# Substitutions in a Nanobody Against a DUF424 Family Protein

The target is a DUF424 family protein from Candidatus Woesearchaeota archaeon: MIFVKEHIHNNRKLLAICDGNLIGKIFEEGDKILNVSKNFYHGEPMFEKDILKLIEDNILLNIVGDESIKFALKNELIDKKGIIRIKNIPHAMLL

The starting nanobody, numbered straight along the chain: QVQLVESGGGLVQAGGSLRLSCAASRSGSRLILIGWYRQAPGKQRELVADINSDGNTNYADSVKGRFTIARDNAKNTAYLQMNSLKPEDTAVYYCNAIWFPRGGRQLWGQGTQVTVSS

Modelled complex:
């Protein structure tokens, strides 16, 4: 299940989009740390159709997990080249 | 260039207190979240406490009731009051912050040693 948490600053929106089973976990590989912080990612469970209703021009996205990344790629929200993997967990951002 | 400036670590006897602070070096920036993680030798980093811009806090069960986190949004600074310290609190404490303008990019401090002697 995908979780979405909205962060707003100066009328700009950031969606933290994350696979629910990853929330609260920390993945370390070499010098890289993927910290799936509860206070940043633990929003509301949301179906893909409803996530798309939140997408607007000039939005920021921060996406973690296989299900969430697959959703983002399917809907052309991110570029494949921007995906990094830490302990095989994918992470990407739309800036 | 944004940096986190940590202070307040050191050596303390069991039952004592320490206060950590972590400040972002760049004015005018908004931190979504700021807090501390700790890492003892041979162990994984673990959350100690964090606080978001709305004042919502999250604490590890092992520190609840003993540690208190607070933030000063005007200064982009968080404070961790550590009371009733135990030897098992001995670790390197890392400040962690999440930065809105960079899409929620995370920043880590250099770490400060906290040593609790019995």
């Amino acid at each position: 299940m995908i979780f979405v948490k909205e962060h707003i600053h100066n009328n700009r929106k950031l969606l933290a989009i994350c696979d629910g089973n990853l929330i609260g976990k920390i993945f370390e590989e070499g010098d890289k740390i993927l910290n799936v912080s509860k206070n940043f990612y633990h929003g509301e469970p949301m179906f893909e159709k409803d996530i798309l209703k939140l997408i607007e021009d000039n939005i920021l996205l921060n996406i973690v997990g296989d299900e969430s990344i697959k959703f983002a790629l399917k809907n052309e929200l991110i570029d494949k080249k921007g995906i990094i993997r830490i302990k095989n967990i994918p992470h990407a951002m739309l800036l | 260039q944004v940096q986190l400036v940590e202070s307040g670590g050191g050596l303390v006897q069991a039952g004592g207190s320490l206060r950590l602070s972590c400040a972002a070096s760049r004015s005018g920036s908004r931190l979504i979240l700021i807090g501390w993680y700790r890492q003892a030798p041979g162990k994984q980093r673990e959350l100690v406490a964090d606080i978001n811009s709305d004042g919502n806090t999250n604490y590890a069960d092992s520190v609840k009731g003993r540690f208190t986190i607070a933030r000063d949004n005007a200064k982009n600074t968080a404070y961790l009051q550590m009371n009733s310290l135990k030897p098992e609190d001995t670790a390197v404490y890392y400040c962690n912050a999440i930065w809105f303008p960079r899409g929620g990019r995370q920043l880590w401090g250099q770490g400060t040693q906290v040593t609790v002697s019995s």

Structures and binding changes alike are computed, the latter from a prediction model's own score for each variant's interface; nothing here is measured.

## D50R/I98F

This double mutant changes two loops of the binder. In the starting design, D50 in CDR2 hydrogen-bonds to and packs against target N39, while I98 in CDR3 packs on target F40. D50R swaps a negative side chain for a longer, positive one; I98F swaps a branched aliphatic for an aromatic ring.

For the D50R/I98F variant, binding to the target probably deteriorates sharply. The model finds no reliable placement for the mutant, so there are no new contacts to read. Reversing the charge beside N39, with target K38 next door, may be part of the trouble, but the pair cannot be split. The starting design remains the working design.

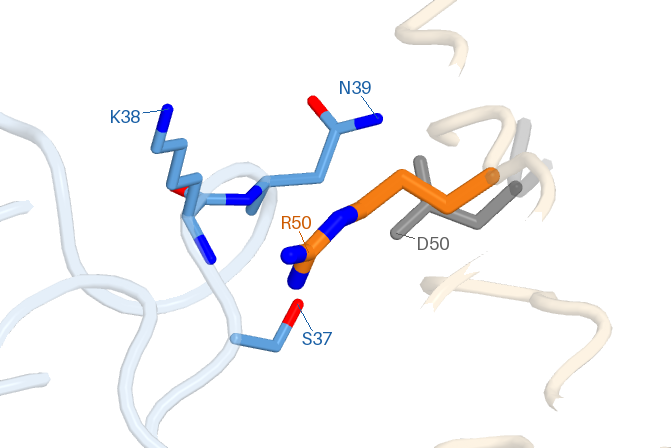
The D50R substitution laid onto the earlier design's pose, old side chain gray and new one orange, with target residues S37, K38 and N39 in blue. Dashes in these pictures mark polar contacts in a single prediction; a bond that most other predictions lack is treated as absent in the text.

## R30Y

R30 sits in CDR1 and packs on target H9. The substitution to tyrosine removes the positive charge and supplies an aromatic ring.

Under R30Y, the predicted interface with the target will become neither stronger nor weaker, to within a small margin. Y30 still packs on H9, though the hydrogen bond from binder N52 to target N39 disappears from the model. Probably a flat ring covers the histidine about as well as arginine's long chain does. R30 stays in the working design.

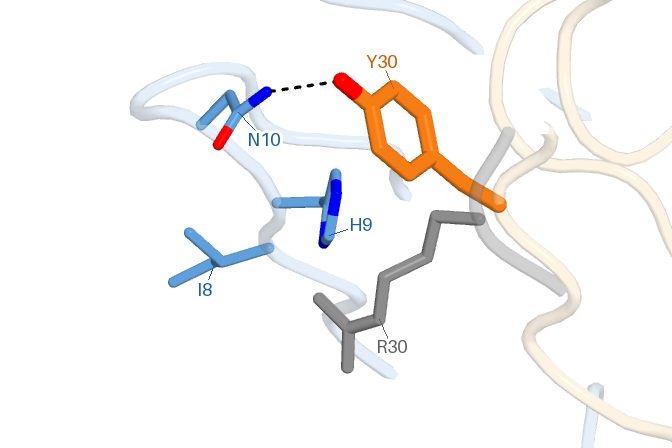
R30Y in CDR1, shown with target residues I8, H9 and N10.

## I32Q

I32, also in CDR1, packs on target H7 and F40. Glutamine is of roughly similar size but polar.

Predicted outcome of I32Q: strongly destabilizes the complex with the target. The mutant has no trustworthy pose, so its contacts remain unknown. The likely reason is polarity: an amide is a poor replacement for an aliphatic side chain against the ring of F40. I32 is kept.

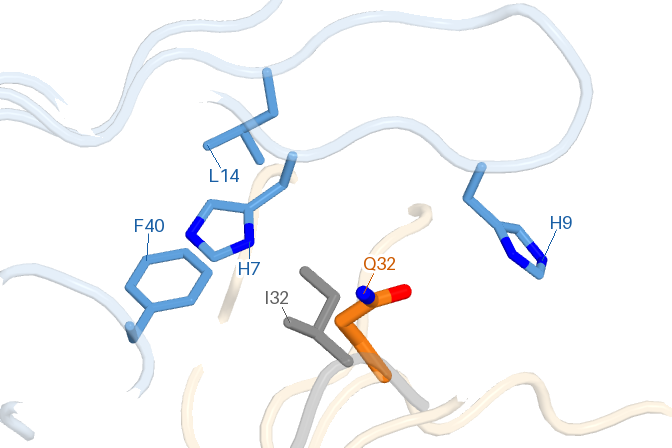
I32Q in CDR1, shown with target residues H7, H9, L14 and F40.

## L33P/G103P

Two prolines enter at once. L33 in CDR1 packs on target N39. G103 in CDR3 makes a hydrogen bond to target N62 through its backbone, having no side chain to offer.

Put simply, L33P/G103P is predicted to make this binder stick to the target far less tightly. Again the model settles on no dependable arrangement. Proline stiffens the chain wherever it is placed, which may keep one or both loops from taking their binding shape; which one matters more is not resolved. Neither proline is carried forward.

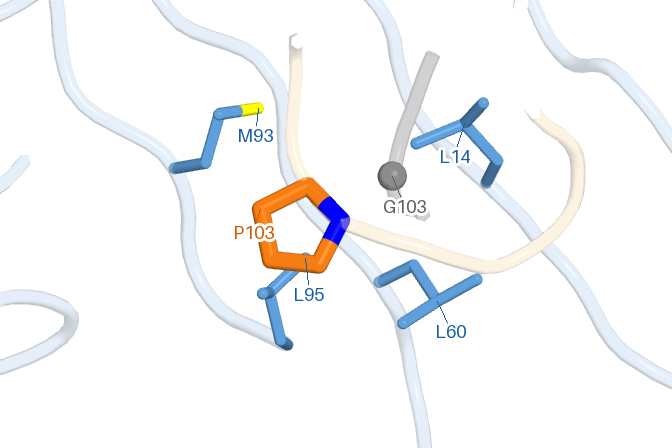
The G103P substitution laid onto the earlier design's pose, with target residues L14, L60, M93 and L95.

## L33R/G104E

L33 returns, now as arginine, long and charged where leucine is compact and hydrophobic. Its partner, G104 in CDR3, lies only loosely against target L14, F40 and N62, and becomes a negatively charged glutamate.

Here is the predicted call for L33R/G104E: binding is down, and by a lot. No confident placement emerges. Both edits bring charge and bulk to places that had neither, and G104 has hydrophobic target residues close by, so either could plausibly be at fault. The working design is unchanged.

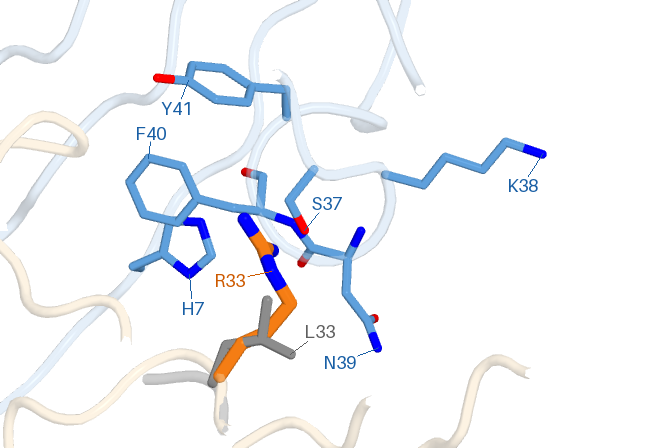
The L33R substitution laid onto the earlier design's pose, with target residues H7, S37, K38, N39, F40 and Y41.

## D50N/R102K

D50 is tested again, this time with asparagine, which keeps the size and loses the charge. D50 still hydrogen-bonds to and packs on target N39. The second substitution, R102K in CDR3, keeps a positive charge at a residue that only grazes target M93 and L95.

For the D50N/R102K variant, binding to the target probably deteriorates, again by a wide margin. The pose is not reliable. Since R102K is a mild exchange at a loosely held site, the lost negative charge at D50 is the likelier culprit, though this remains an inference from a joint test. Both original residues stay.

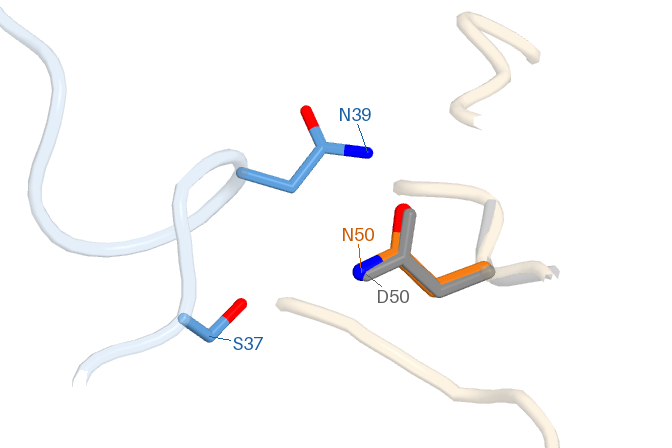
The D50N substitution laid onto the earlier design's pose, with target residues S37 and N39.

## F100S

F100 in CDR3 has the widest reach of any binder residue here, packing on target H7, I8, H9, R12, L14 and L60. Serine is small and polar.

Under F100S, the interface with the target is predicted to become much weaker. The model no longer commits to a binding pose. A likely explanation is simple loss of bulk: serine cannot fill the space of a phenyl ring or cover so many neighbors. F100 stays.

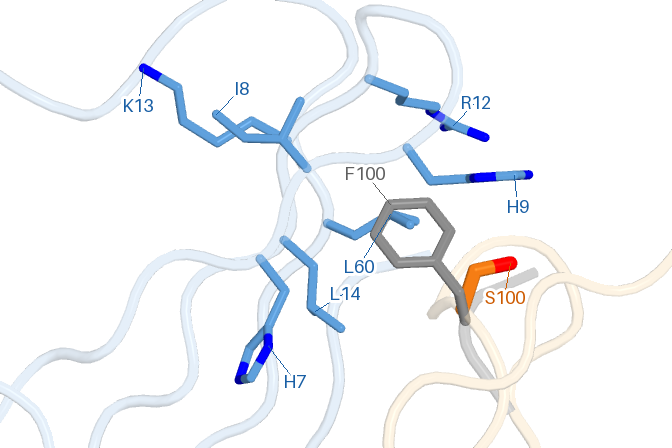
The F100S substitution laid onto the earlier design's pose, with target residues H7, I8, H9, R12, K13, L14 and L60.

## F100P

The same position now receives proline, which is nonpolar but much smaller than phenylalanine, and rigid. The contacts at stake are the same six target residues.

Predicted outcome of F100P: severely destabilizes the complex with the target. Here too, no confident pose is available. Proline being nonpolar, polarity cannot be the problem this time; reduced size, a stiffened loop or both could be. The working design keeps F100.

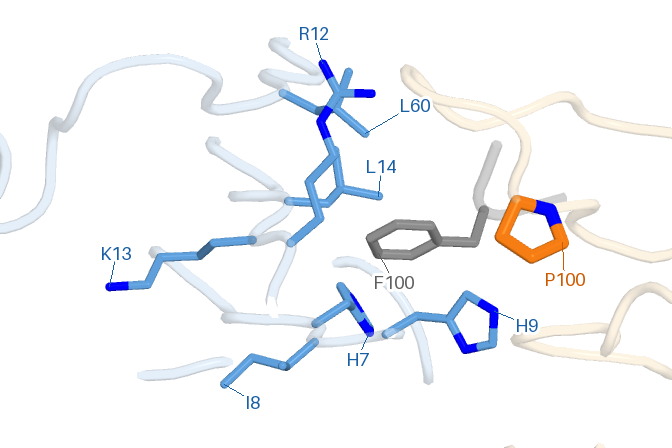
The F100P substitution laid onto the earlier design's pose, with target residues H7, I8, H9, R12, K13, L14 and L60.

## F100Y

Tyrosine is the closest relative of phenylalanine: the same ring plus one hydroxyl group. It therefore asks whether F100's surroundings on the target, from H7 through L60, accept a polar group at the ring's edge.

Put simply, F100Y is predicted to make this binder stick to the target much less tightly. The modelled pose is too uncertain to show what Y100 touches. With ring and bulk preserved, the hydroxyl is the natural suspect, perhaps because it sits badly among hydrophobic neighbors such as L14 and L60. Phenylalanine is retained.

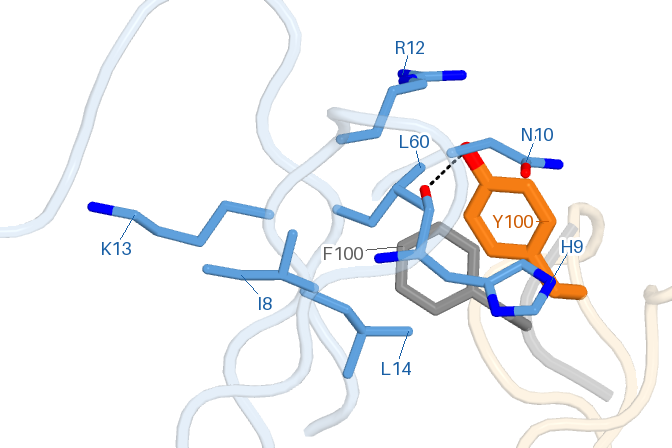
F100Y in CDR3, shown with target residues I8, H9, N10, R12, K13, L14 and L60.

## L33F

Here L33 changes alone. Leucine packs on target N39; phenylalanine is also hydrophobic, but larger and aromatic.

Here is the predicted call for L33F: binding is down, a clear loss though not among the most drastic. The new side chain has no confidently placed contacts. Since hydrophobic character is kept, size or shape is the probable obstacle beside N39. L33 stays in the working design.

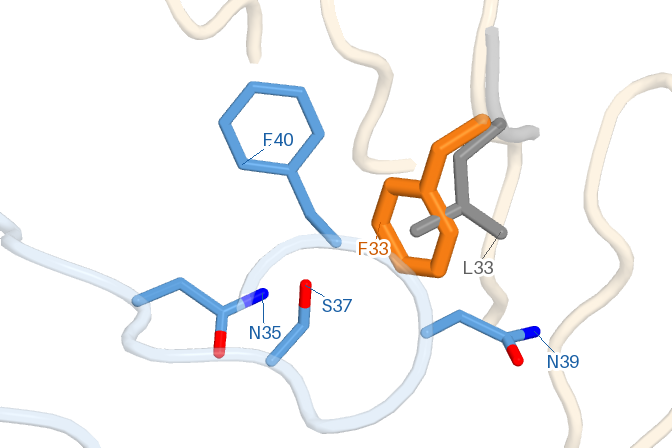
L33F in CDR1, shown with target residues N35, S37, N39 and F40.

## R30W/G103R

R30, which packs on target H9, becomes a large aromatic tryptophan. G103, which hydrogen-bonds to target N62 through its backbone, gains a long, charged side chain.

For the R30W/G103R variant, binding to the target probably deteriorates heavily. No dependable pose results. Tyrosine at position 30 is tolerated, so an aromatic there is not harmful in itself; the bulk and charge at G103 may weigh more, but tryptophan is also larger than tyrosine, and the two effects stay entangled. Neither substitution is carried forward.

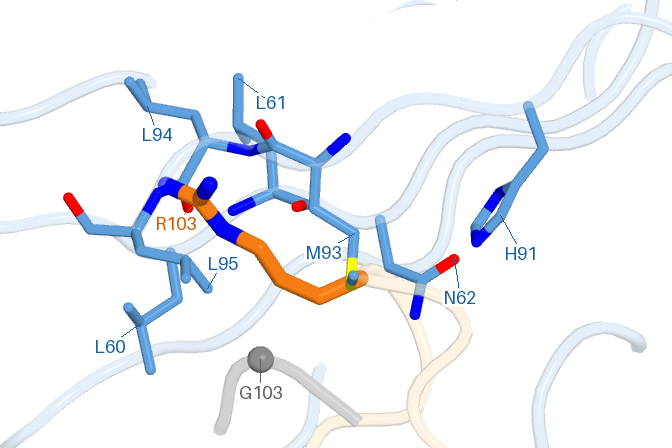
The G103R substitution laid onto the earlier design's pose, with target residues L60, L61, N62, H91, M93, L94 and L95.

## R30D

R30 now changes alone, to aspartate: shorter, and negative instead of positive. The arginine's contact is packing on target H9.

Under R30D, the predicted interface with the target will become stronger, by a plain margin. D30 replaces the packing with a hydrogen bond to H9, while F100 no longer packs on target I8. A negatively charged, hydrogen-bonding side chain probably suits a histidine, which can carry positive charge. R30D joins the working design, and the mutants that follow are built on it.

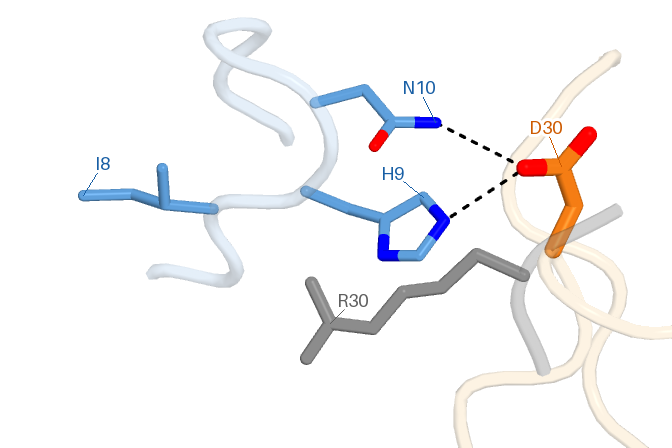
R30D in CDR1, shown with target residues I8, H9 and N10.

## G103Y

With D30 in place, G103 receives a tyrosine. The glycine's contribution is its backbone hydrogen bond to target N62.

Predicted outcome of G103Y: strongly destabilizes the complex with the target. This time the contacts are visible. Y103 packs on target L60 and L95, and binder R105 newly packs on target M93, but the hydrogen bond to N62 is gone. The added hydrophobic contact evidently does not compensate, perhaps because a bulky side chain disturbs a spot that suits glycine. G103 stays.

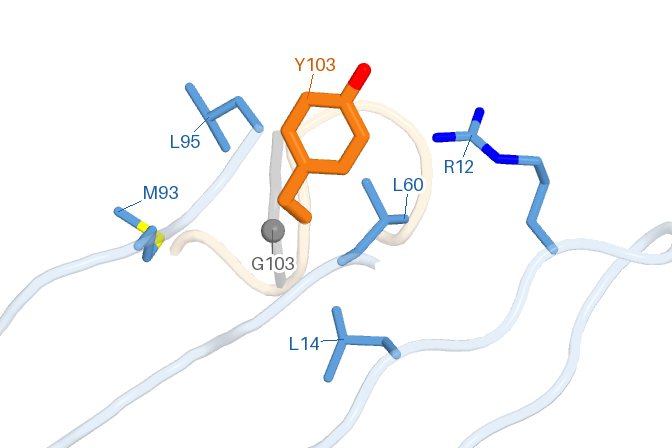
G103Y in CDR3, shown with target residues R12, L14, L60, M93 and L95.

## N58D

N58 in CDR2 lies at the margin of the interface, just brushing target K38 and N39. Aspartate has nearly the same size and shape but adds a negative charge.

Put simply, N58D is predicted to make this binder stick to the target more tightly. The contacts do not explain it: D58 brushes the same two residues just as lightly. Charge is the one clear difference, so attraction to the positive K38 is a reasonable inference. The working design now carries R30D and N58D.

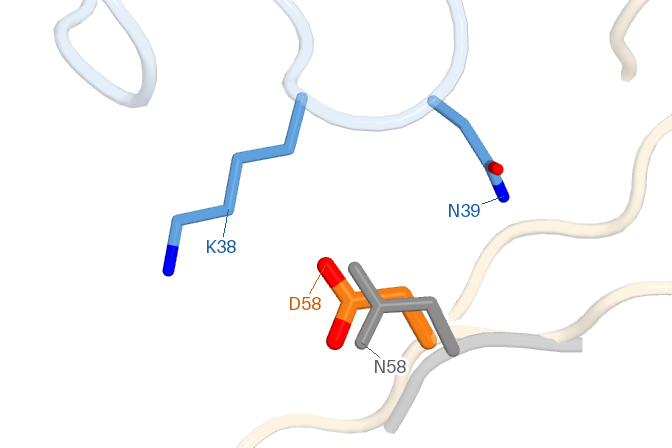
N58D in CDR2, shown with target residues K38 and N39.

## Q106I

Q106 in CDR3 is closely engaged with target N35: its side chain hydrogen-bonds to both the backbone and the side chain of that residue, and packs on it too. Isoleucine is hydrophobic and cannot form side-chain hydrogen bonds.

Here is the predicted call for Q106I: binding is down, steeply. I106 keeps only a faint touch on N35. Elsewhere, D30 now packs on target H9, while the backbone hydrogen bond from binder S29 to H9 is lost. The likely cause is a polar partner left unsatisfied. Q106 is retained.

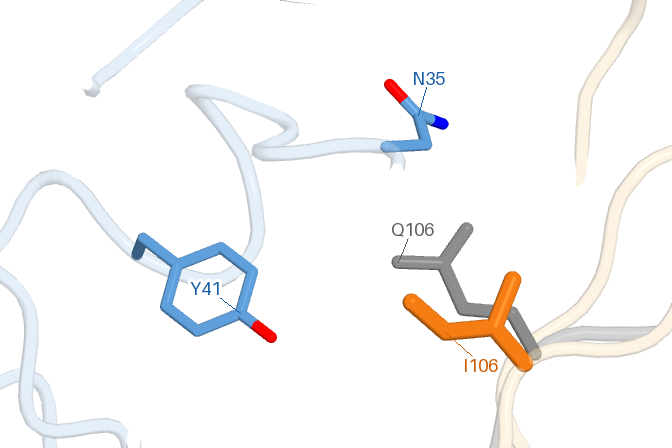
Q106I in CDR3, shown with target residues N35 and Y41.

## F100Y, with D30 and D58 in place

The tyrosine substitution is repeated in the improved background. F100 packs here on target H7, I8, H9, R12, L14 and L60.

For this F100Y variant, binding to the target probably deteriorates, plainly but less drastically than in the starting design. Y100 packs on H9, R12, L14 and L60 and gains a hydrogen bond to the backbone of R12, yet its contacts with H7 and I8 vanish. The hydroxyl finds a partner and still seems to cost more than it returns. F100 stays.

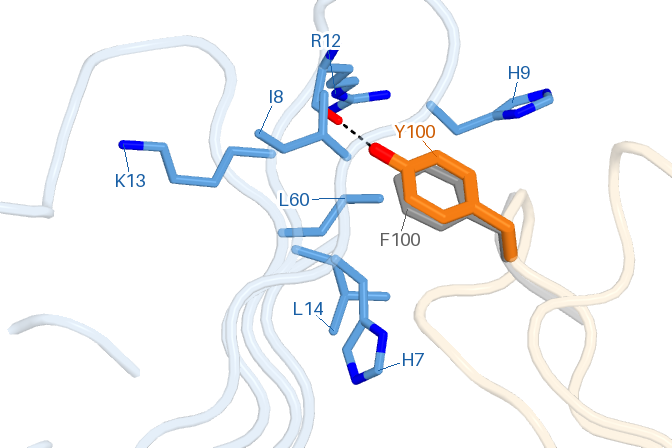
F100Y in the updated design, shown with target residues H7, I8, H9, R12, K13, L14 and L60.

## F100L

Leucine at the same position gives up the aromatic ring but remains hydrophobic and fairly large.

Under F100L, the interface with the target is predicted to become neither stronger nor weaker to any meaningful degree. L100 packs on H9, R12 and L14 only, and D30 shifts its hydrogen bond from target H9 to target N10. Fewer contacts, then, but no real penalty, which suggests that hydrophobic character matters more here than the ring itself. With no gain to bank, F100 remains.

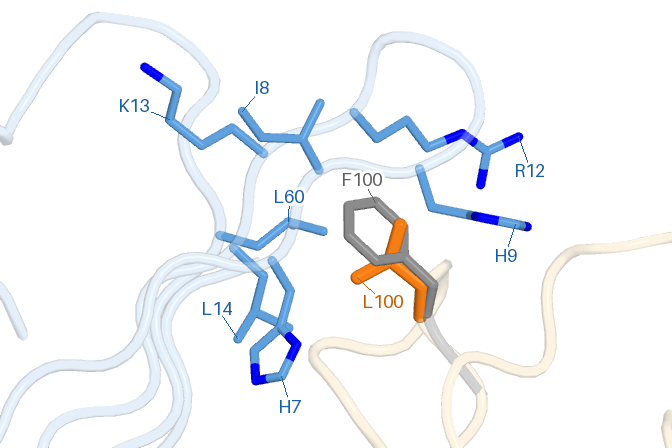
F100L in CDR3, shown with target residues H7, I8, H9, R12, K13, L14 and L60.

## G103Y, with D30 and D58 in place

This tyrosine, too, is tried again, now with D58 also present. The glycine still hydrogen-bonds to target N62 through its backbone.

Predicted outcome of G103Y: once more, severely destabilizes the complex with the target. Y103 packs on L60 alone. Binder D50 gains a hydrogen bond to target S37, but Q106 loses its hydrogen bond to the N35 side chain, and the link to N62 is missing again. As before, the bulk of the new side chain is the likeliest problem. G103 is kept.

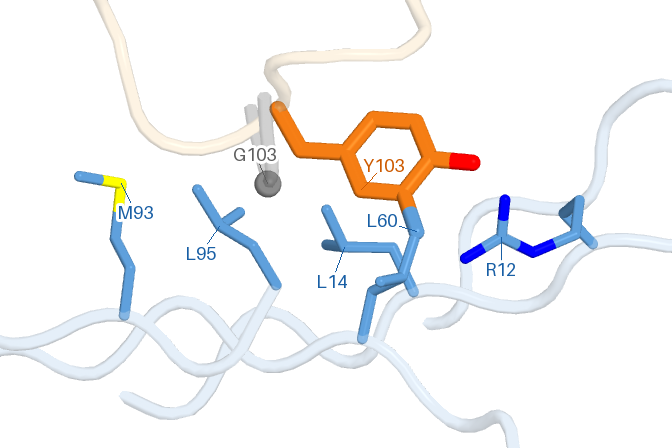
G103Y in the updated design, shown with target residues R12, L14, L60, M93 and L95.

## D54G/R102Y

D54 in CDR2 has no steady contact with the target, and glycine removes its side chain and charge. R102 in CDR3 only skims target M93 and L95; tyrosine replaces its positive charge with an aromatic ring.

Put simply, D54G/R102Y is predicted to make this binder stick to the target more tightly. G54 still touches nothing steadily, and Y102 skims the same two residues. F100 gains packing on target K13, while I32 loses its packing on H7. An aromatic ring may suit hydrophobic M93 and L95 better than a charge does, but the two substitutions are not separated. Both enter the working design.

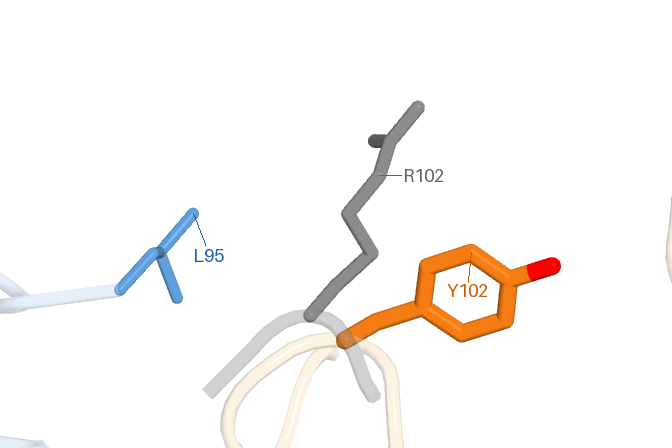
R102Y in CDR3, shown with target residue L95.

## The best design

The overall best is the last working design, carrying R30D, D54G, N58D and R102Y. Its interface is modelled with confidence, and its predicted binding is far better than that of the starting nanobody: QVQLVESGGGLVQAGGSLRLSCAASRSGSDLILIGWYRQAPGKQRELVADINSGGNTDYADSVKGRFTIARDNAKNTAYLQMNSLKPEDTAVYYCNAIWFPYGGRQLWGQGTQVTVSS

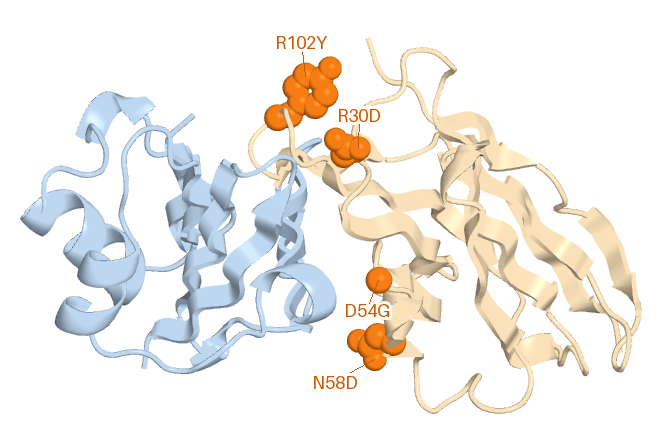
The whole final complex, target pale blue and binder pale orange, with the side chains that differ from the start as orange spheres.

## What this target wants from a binder

The predictions favor a hydrophobic center with polar contacts around it. At position 100, facing H7 through L60 on the target, they favor a sizeable, purely hydrophobic side chain: phenylalanine, with leucine about equal. Serine, proline and tyrosine all score worse, tyrosine in both backgrounds. Position 32 favors an aliphatic residue against F40, and position 33 favors leucine over phenylalanine beside N39; proline and arginine at 33 also fare badly, but only in company.

Around that center, the target's polar residues call for matched partners. Q106 answers N35 with hydrogen bonds, and isoleucine there is costly. D50 answers N39; both replacements fail, though each is tested with a second change. Y37, N96 and W108 also meet N35, and the backbone of N56 meets N39, but these four are untested.

Negative charge appears welcome near H9 and K38, as R30D and N58D suggest. It is not a general rule, since G104E belongs to a failed pair. Position 103 favors glycine: tyrosine fails there twice on its own, and proline and arginine fail in combination. At the edge near M93 and L95, tyrosine at 102 looks promising, with the credit still shared with D54G.

The things to avoid, then, are bulk at 103, polarity at 100 and 32, and the loss of hydrogen-bonding side chains opposite N35. A new contact is also no guarantee of a better prediction: Y100 and Y103 both gain some and still score worse.